# Fitting an antibody to a bacterial helix-turn-helix regulator

How should an antibody meet a surface where aromatic rings, polar amides and charges of both signs lie side by side? Covering nonpolar atoms usually pays, but each polar group taken out of water needs a new partner. That is the problem posed by the helices and loops at our site on a bacterial helix-turn-helix transcriptional regulator.

The target sequence: MVEKIFRSQCPISSGLDLFGDKWSLLIVRDLLYHSERTFKDFSQSSENISSARLADRLSKLEKSGFLTKSKHPTNKKVFLYHLTQKGRDLAPILAEFVCWSNKYLNDHISEESKLFAEQLKDNREQVLSKYQNP

The starting antibody Fv: VH: QVQLVQSGAEVKKPGASVKVSCKGSGYNFVLYNIHWVRQAPGQRLEWIGEIDPLPNMKKYNQKFKGRVTLTVDISASTAYMELSSLRSEDTAVYYCAREENRGILAIWGQGTLVTVSS VL: DVVMTQSPLSLPVTPGEPASISCRSSQSLLYPDGYDYLNWYLQKPGQSPQLLIYGASNRASGVPDRFSGSGSGTDFTLKISRVEAEDVGVYYCMQATLNSVTFGQGTKVEIK

The two are predicted to dock like this:
């Protein structure tokens, strides 16, 4: 098995090497909102990830220990994906995206997202606990 | 203290709709999911669905999908369950419950009896 | 769908004696986060359900220590070490993943 080589010992760079693409954190987002998802569920997200990219990213995230898959109980050709605790611990990183986007992309993001950002500002620990210990 | 107070009993005819309310008090309403569970006379508890007030995410028991609509009014701290195309087998006590986390339903409303009779 | 099966469905008990209720899930409730998504409830006559046990083995606030839960994965047990008159009612196990909730059939506990 070829192990992924980190570009450096920098912790920011090392995190980016694992989940710094356009899709990995969106997969994590979807699993933070839902306890389990199928490949089809991910493909229906509003960001429109291609099947090839989705398959690659799911494989990468599984190999890095962020999620696991199991067979669907009634359809053996379908996998159900779940976050590990390591994967759920990405929630604080996603929260910082929300807060940053609320500050600098305010005119672009939805009103619902602004309300969510205010809950992160006012009740950060309780909001994060909901996603890290669902 | 944390409370969920539900609307009063309803009597409906087959084919009608019913909308049950669940008002939360004593806590920050948007931080907790609300579940809906019913119990027909002499039967087990049966889950209908849940709603996350923010970001307004809903999950439904497949049995009821297409007939049930879950909504919230954040400003009123109130959740609603609407069940349409009522049948006699929908006669039940309908409960709301607040999820603490991990599906733990620690706080329950008092229940709302819905009777469907011709 | 996750099927929850309780045994027994009726449990007459003598006050002061132990009671035990079994719950089986059609699929594992132990998820990759290391948590068993299994809860126990008591519904006393004419009342809303009340939480007794969460995460298979943790007593809810205010629940007497005569109640204990055990098990993991697919097989779970609720025990009452010494049944009291106030313990009568219907006991439900419940699986509660973030995508679905299913209750067992219920076990009616009554004083004989």
């Amino acid at each position: 098995m070829v192990e992924k080589i980190f570009r450096s010992q920098c912790p920011i760079s090392s995190g980016l090497d694992l989940f710094g693409d356009k899709w990995s954190l969106l997969i994590v987002r979807d699993l933070l909102y839902h306890s389990e998802r199928t490949f089809k569920d991910f493909s229906q997200s509003s960001e429109n990830i291609s099947s090839a990219r989705l398959a690659d990213r799911l494989s990468k995230l599984e190999k890095s220990g962020f999620l696991t898959k199991s067979k669907h109980p009634t359809n053996k050709k379908v996998f159900l994906y779940h976050l590990t605790q390591k994967g759920r611990d990405l929630a604080p990183i996603l929260a910082e995206f929300v807060c940053w986007s609320n500050k600098y992309l305010n005119d672009h993001i939805s009103e619902e997202s602004k309300l969510f950002a205010e809950q992160l500002k006012d009740n950060r620990e309780q909001v994060l606990s909901k996603y890290q210990n669902p | 203290q944390v409370q969920l107070v539900q609307s009063g009993a309803e009597v409906k005819k087959p084919g009608a709709s019913v909308k049950v309310s669940c008002k939360g008090s004593g806590y920050n309403f948007v931080l907790y999911n609300i579940h809906w569970v019913r119990q027909a006379p002499g039967q087990r508890l049966e889950w209908i669905g849940e709603i996350d007030p923010l970001p307004n995410m809903k999950k439904y028991n497949q049995k009821f999908k297409g007939r049930v609509t879950l909504t919230v009014d954040i400003s009123a701290s109130t959740a609603y369950m609407e069940l349409s195309s009522l049948r006699s087998e929908d006669t039940a006590v309908y409960y709301c419950a607040r999820e603490e986390n991990r599906g733990i339903l620690a706080i329950w409303g008092q229940g709302t009896l819905v009777t469907v009779s011709s | 769908d996750v099927v929850m099966t309780q045994s027994p469905l009726s449990l007459p008990v003598t006050p002061g004696e132990p009671a035990s209720i079994s719950c089986r899930s059609s699929q594992s409730l132990l998820y990759p986060d290391g948590y068993d998504y299994l809860n126990w409830y008591l519904q006393k006559p004419g009342q809303s359900p009340q939480l007794l046990i969460y995460g298979a083995s943790n007593r809810a606030s205010g629940v007497p220590d005569r109640f204990s839960g055990s098990g993991s994965g697919t097989d779970f047990t609720l025990k009452i070490s010494r049944v009291e008159a106030e313990d009568v009612g219907v006991y439900y196990c419940m699986q509660a993943t973030l995508n679905s909730v299913t209750f067992g059939q219920g076990t009616k506990v009554e004083i004989k």

All structures and changes in binding here come from prediction, not measurement. Antibody residues are marked HC or LC for the heavy or light chain and numbered sequentially along each; unmarked residues belong to the target. Each mutant is compared with the parent sequence, meaning the best design up to that point.

## CDR-H1 and CDR-H3

HC Leu31 rests against Asn123 and Gln126 of the target, so what does HC Leu31Glu do? The calculation strongly disfavors it, and the leucine stays. The mutant has no reliable pose to inspect, but a plausible cost is stripping water from a carboxylate where an uncharged side chain sat.

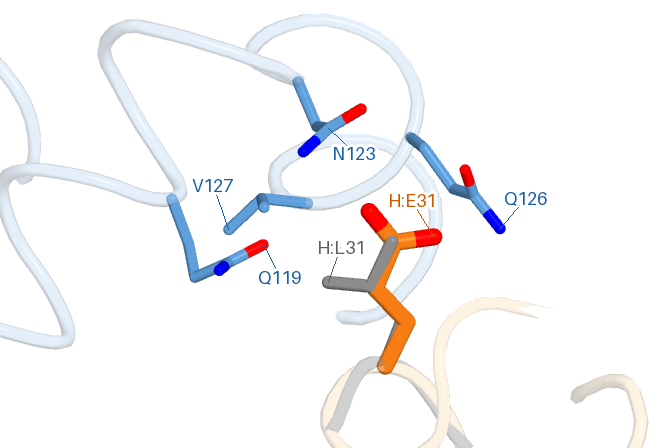
HC Leu31Glu laid onto the parent's pose, with the old side chain gray, the new one orange, and target Gln119, Asn123, Gln126 and Val127 blue. Here and below, any dashes link polar atoms that lie close in one sampled model; the description keeps to bonds found in a majority of the models.

What about HC Asn101Lys, where the asparagine lies against Pro134 at the end of the target chain? The modelled interface improves, and this mutant becomes the parent sequence. Lysine keeps the proline contact and hydrogen-bonds to the backbone of Asn133, although LC Pro32 loses touch with His82. Its extra length probably brings a donor within reach of the backbone oxygen.

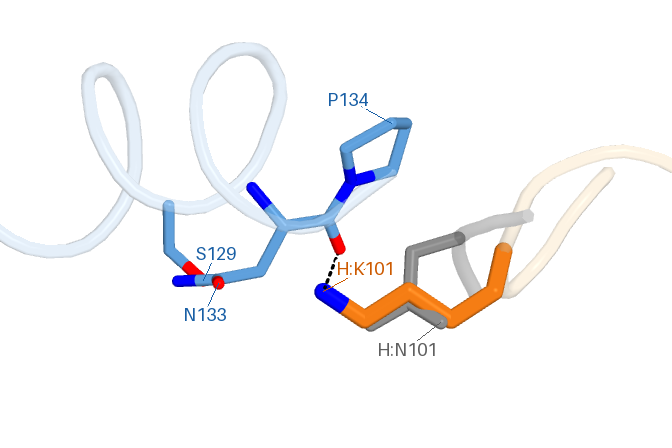
HC Asn101Lys with target Ser129, Asn133 and Pro134.

HC Arg102 now sits near another positive charge, Arg88. How does HC Arg102Asn fare? It is computed to be highly unfavorable and is dropped. No dependable binding mode emerges. Removing a repulsion would ordinarily help, so the arginine's contacts do not explain this result.

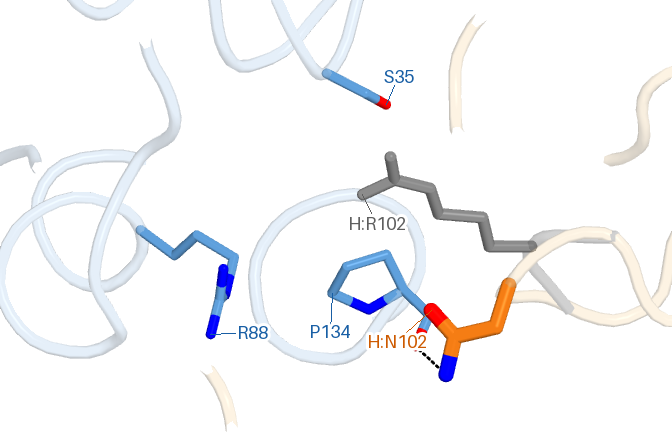
HC Arg102Asn with target Ser35, Arg88 and Pro134.

## The tip of CDR-H2

HC Asn56 both touches and hydrogen-bonds to Glu112. What follows from HC Asn56Phe? The modelled interface deteriorates, so asparagine remains. The ring still meets Glu112 but cannot supply the hydrogen bond, which suggests that this acidic neighbor prefers a polar partner.

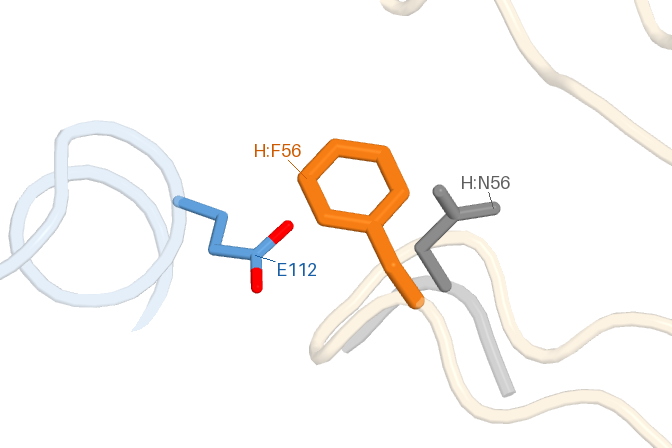
HC Asn56Phe with target Glu112.

Next door, HC Pro55 leans on Tyr33. What would you expect of HC Pro55Ile? The calculation favors it, and it joins HC Lys101 in the parent sequence. Isoleucine reaches Phe116 and Tyr131 as well as Tyr33. Elsewhere, HC Leu31 picks up contacts with Gln119 and Asn123 and a hydrogen bond from its backbone to Lys130, while HC Leu54 leaves Glu112. The branched side chain probably fills the aromatic patch better, and removing proline may also let the loop settle differently.

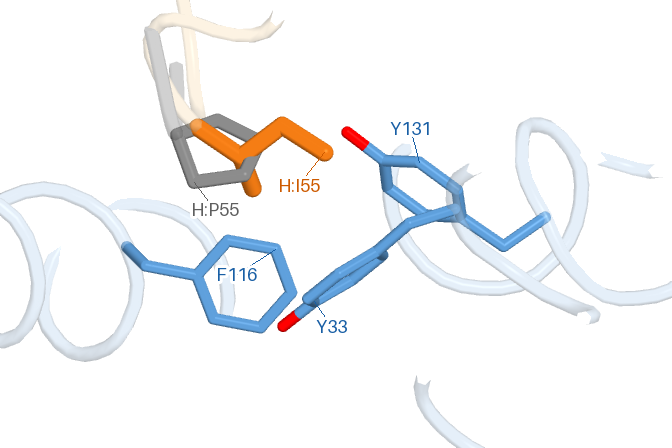
HC Pro55Ile with target Tyr33, Phe116 and Tyr131.

HC Leu54 nestles among Leu115, Phe116, Gln119 and Val127. How does this site respond to HC Leu54Trp? The substitution is strongly disfavored by the calculation and is not kept. The antibody can no longer be placed with confidence, perhaps because a rigid indole is too large for the space leucine occupies.

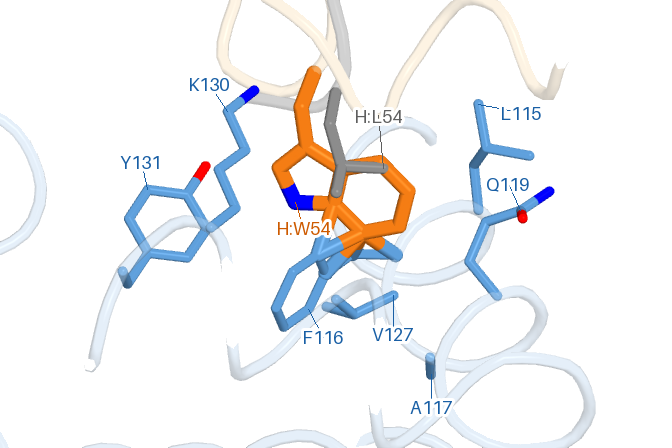
HC Leu54Trp with target Leu115, Phe116, Ala117, Gln119, Val127, Lys130 and Tyr131.

## CDR-H1 and the flank of CDR-H2

HC Leu31 now touches Gln119, Asn123 and Gln126, with its backbone bonded to Lys130. What does HC Leu31Glu do in this setting? It is again computed to be very unfavorable, and is discarded. Once more the pose is uncertain. The same result in different parents suggests that the trouble lies with glutamate at this position.

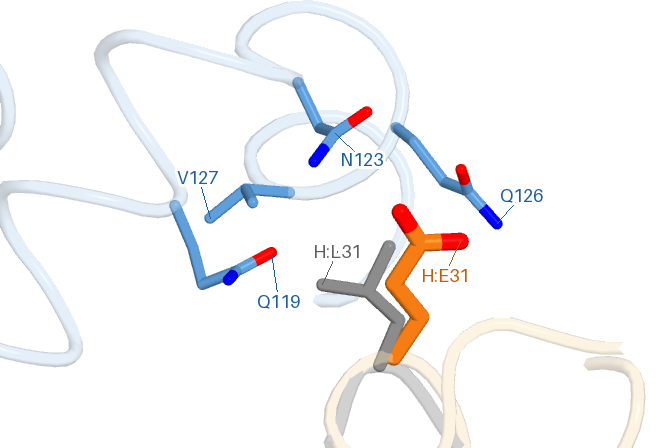
HC Leu31Glu laid onto the parent's pose, with target Gln119, Asn123, Gln126 and Val127.

And HC Lys59Gln, at a residue that only grazes His34? Predicted binding is about the same, and the parent sequence stands. Glutamine finds no lasting partner, and HC Tyr32 loses its hydrogen bond to Gln126. The lysine's charge seems to contribute little from this peripheral spot.

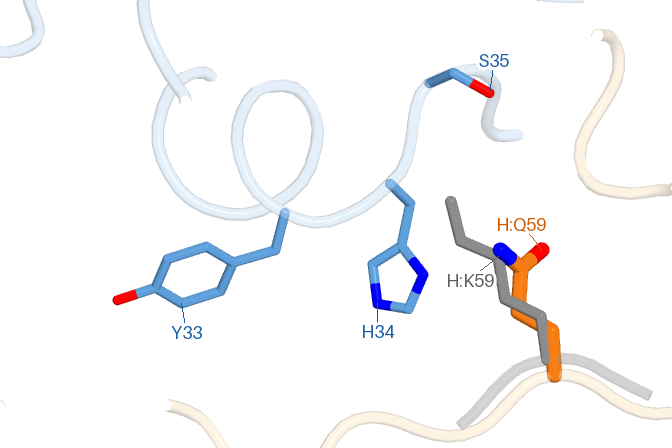
HC Lys59Gln with target Tyr33, His34 and Ser35.

In the parent, HC Tyr32 still has that bond to Gln126. What happens with HC Tyr32His? The calculation is essentially indifferent, so tyrosine is retained. Histidine merely brushes Lys130, and HC Leu31 slips away from Gln119 and Asn123. Apparently the tyrosine's hydrogen bond is dispensable, possibly because water serves Gln126 about as well.

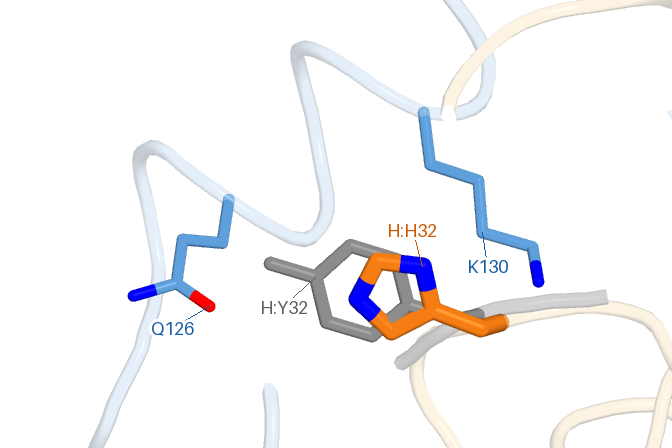
HC Tyr32His with target Gln126 and Lys130.

Consider HC Leu31 again, lying against Gln119, Asn123 and Gln126 and bonded through its backbone to Lys130. What of the neutral amide in HC Leu31Gln? The modelled interface deteriorates, and the mutant is set aside. Glutamine keeps the Lys130 bond, touches Gln126 and Val127, and hydrogen-bonds to the Gln126 backbone. The HC Val30 backbone gains a bond to Lys130, while HC Lys101 loses one to Ser129. The new bonds seem not to repay the loss of leucine's nonpolar packing, and glutamate's larger penalty suggests an added cost for charge.

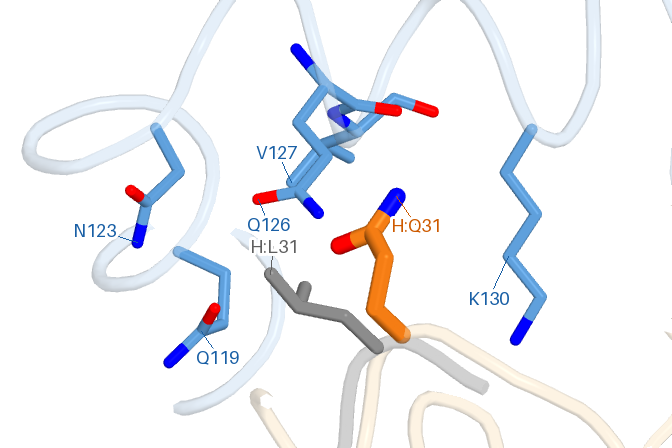
HC Leu31Gln with target Gln119, Asn123, Gln126, Val127 and Lys130.

## Across the heavy-chain loops

HC Glu99, in CDR-H3, has no persistent contact with the target. What comes of HC Glu99Gln? It is computed to be favorable and enters the parent sequence. Glutamine has no stable partner on the target either, and some contacts disappear: HC Tyr32 with Gln126, HC Lys101 with Pro134, and LC Gln27 with Pro73. The contacts cannot account for the gain; an effect of charge on the loop's shape is only a guess.

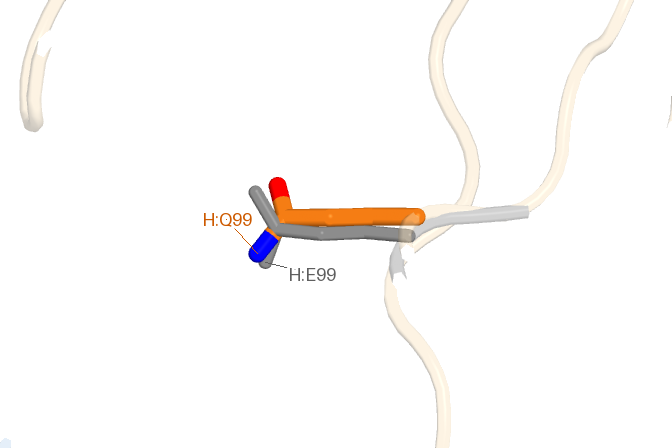
HC Glu99Gln, with no target residue near enough to be drawn.

HC Ile55 lies against Tyr33, Phe116 and Tyr131. How do these rings receive HC Ile55Trp? The modelled interface deteriorates sharply, and isoleucine stays. Tryptophan touches the same rings and even hydrogen-bonds to Tyr131, while HC Met57 reaches Tyr33. However, HC Leu31 loses Asn123, and LC Asn99 loses its hydrogen bond to Glu36. The extra bulk may push the rest of the antibody out of register.

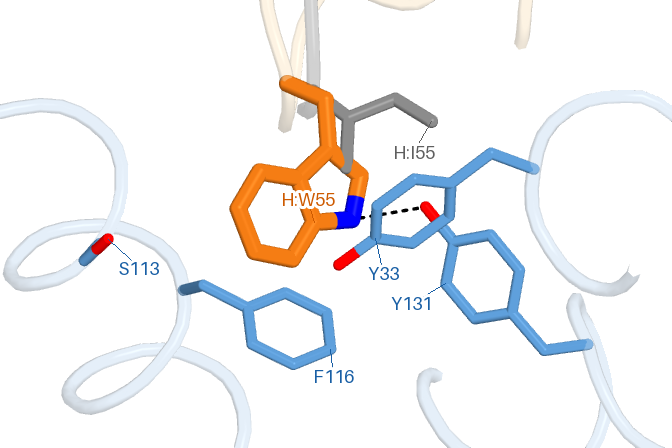
HC Ile55Trp with target Tyr33, Ser113, Phe116 and Tyr131.

What if HC Ile55Pro replaces the isoleucine on that same aromatic patch? This is disfavored by the calculation and is not carried forward. Proline reaches only Tyr33. Contacts appear between HC Asn56 and Glu112, HC Met57 and Tyr33, and HC Lys101 and Pro134, but HC Leu31 leaves Asn123, and both it and HC Asn33 lose hydrogen bonds to Lys130. The patch appears to suit a side chain with more reach than proline and less bulk than tryptophan.

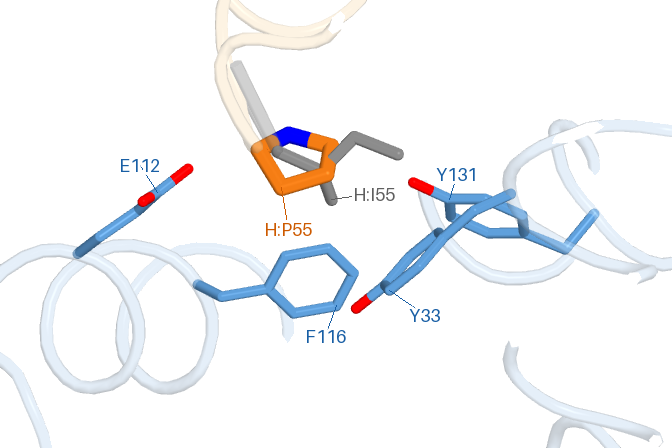
HC Ile55Pro with target Tyr33, Glu112, Phe116 and Tyr131.

HC Arg102 now makes only glancing contact with Pro134. Where does HC Arg102Lys land? It is computed to be roughly neutral, leaving arginine in place. Lysine skims Pro134 just as lightly. Set beside the asparagine mutant, this suggests that length or positive charge matters here, for reasons the direct contacts do not reveal.

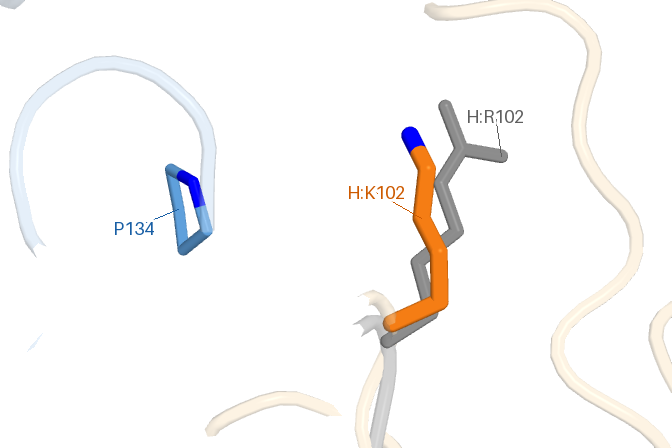
HC Arg102Lys with target Pro134.

In CDR-H2, HC Asp52 forms a salt bridge with Lys130 and a hydrogen bond with Tyr131. What is the effect of HC Asp52Ser? It is computed to be unfavorable, so aspartate is kept. Serine hardly reaches Lys130. HC Leu54 trades Leu115 and Val127 for Lys130, HC Val30 picks up Leu115, and HC Ile55 loses Tyr131. The carboxylate probably both balances the lysine's charge and positions the nonpolar residues beside it.

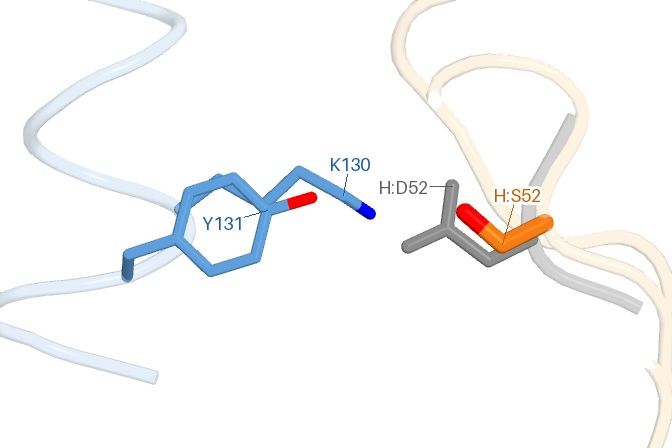
HC Asp52Ser with target Lys130 and Tyr131.

HC Lys101 now hydrogen-bonds to the backbones of Ser129 and Asn133 and to the Ser129 side chain. How does HC Lys101Asn compare? The calculation disfavors it, and lysine remains. Asparagine is left with a faint touch on Pro134, although HC Tyr32 regains its bond to Gln126 and LC Leu98 meets Glu36. The amide is probably too short to reach lysine's partners.

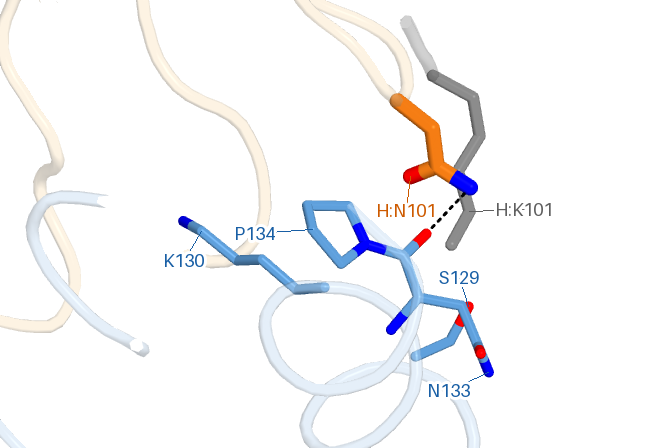
HC Lys101Asn with target Ser129, Lys130, Asn133 and Pro134.

In this parent HC Tyr32 just brushes Lys130. What does removing its hydroxyl with HC Tyr32Phe do? The modelled interface is about as good as before, and the parent sequence is unchanged. Phenylalanine makes the same light contact, so, as with histidine, the hydroxyl appears to matter little.

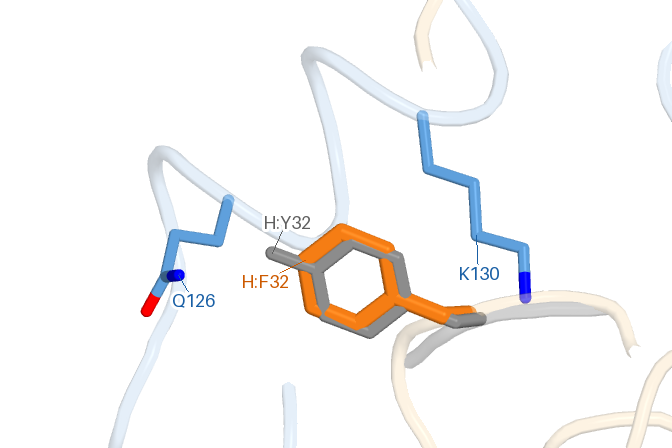
HC Tyr32Phe with target Gln126 and Lys130.

## The whole interface

The best design of the series carries HC Pro55Ile/Glu99Gln/Asn101Lys. The calculation favors it over the start by a large margin and places it on the target with confidence.

Its sequence: VH: QVQLVQSGAEVKKPGASVKVSCKGSGYNFVLYNIHWVRQAPGQRLEWIGEIDPLINMKKYNQKFKGRVTLTVDISASTAYMELSSLRSEDTAVYYCARQEKRGILAIWGQGTLVTVSS VL: DVVMTQSPLSLPVTPGEPASISCRSSQSLLYPDGYDYLNWYLQKPGQSPQLLIYGASNRASGVPDRFSGSGSGTDFTLKISRVEAEDVGVYYCMQATLNSVTFGQGTKVEIK

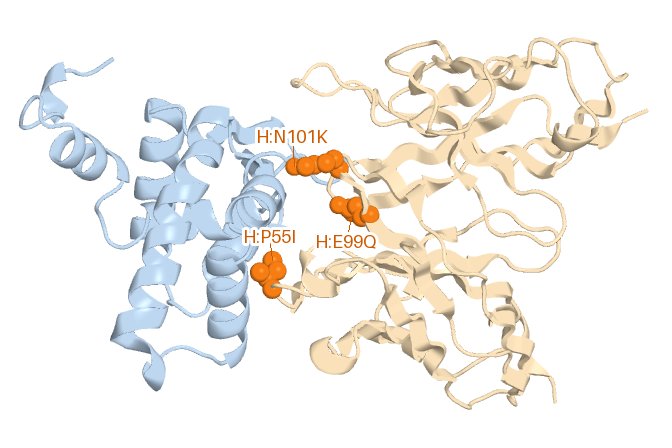
The final complex, with the target pale blue, the antibody pale orange, and the side chains that differ from the start as orange spheres.

What, then, does this target want from a binder? The predictions favor medium-sized aliphatic side chains against its helices: HC Ile55 on Tyr33, Phe116 and Tyr131, HC Leu54 among Leu115, Phe116, Gln119, Val127 and Tyr131, and HC Leu31 beside Asn123 and Gln126. They also favor a carboxylate at HC 52 for Lys130 and Tyr131, and a long, positive donor at HC 101 for Ser129 and Asn133. Other modelled contacts go untested by substitution: HC Asn28 and HC Val30 with Gln119, HC Asn33 with Lys130, LC Leu98 with Ser35, and LC Asn99 with Glu36.

Around this core, the predictions prefer asparagine to phenylalanine at HC 56 and glutamine to glutamate at HC 99. They accept arginine or lysine at HC 102 and tolerate the substitutions tried at HC 32 and HC 59. They argue against tryptophan at HC 54 or HC 55, proline at HC 55, glutamate or glutamine at HC 31, and short, neutral replacements for the charged residues at HC 52, HC 101 and HC 102.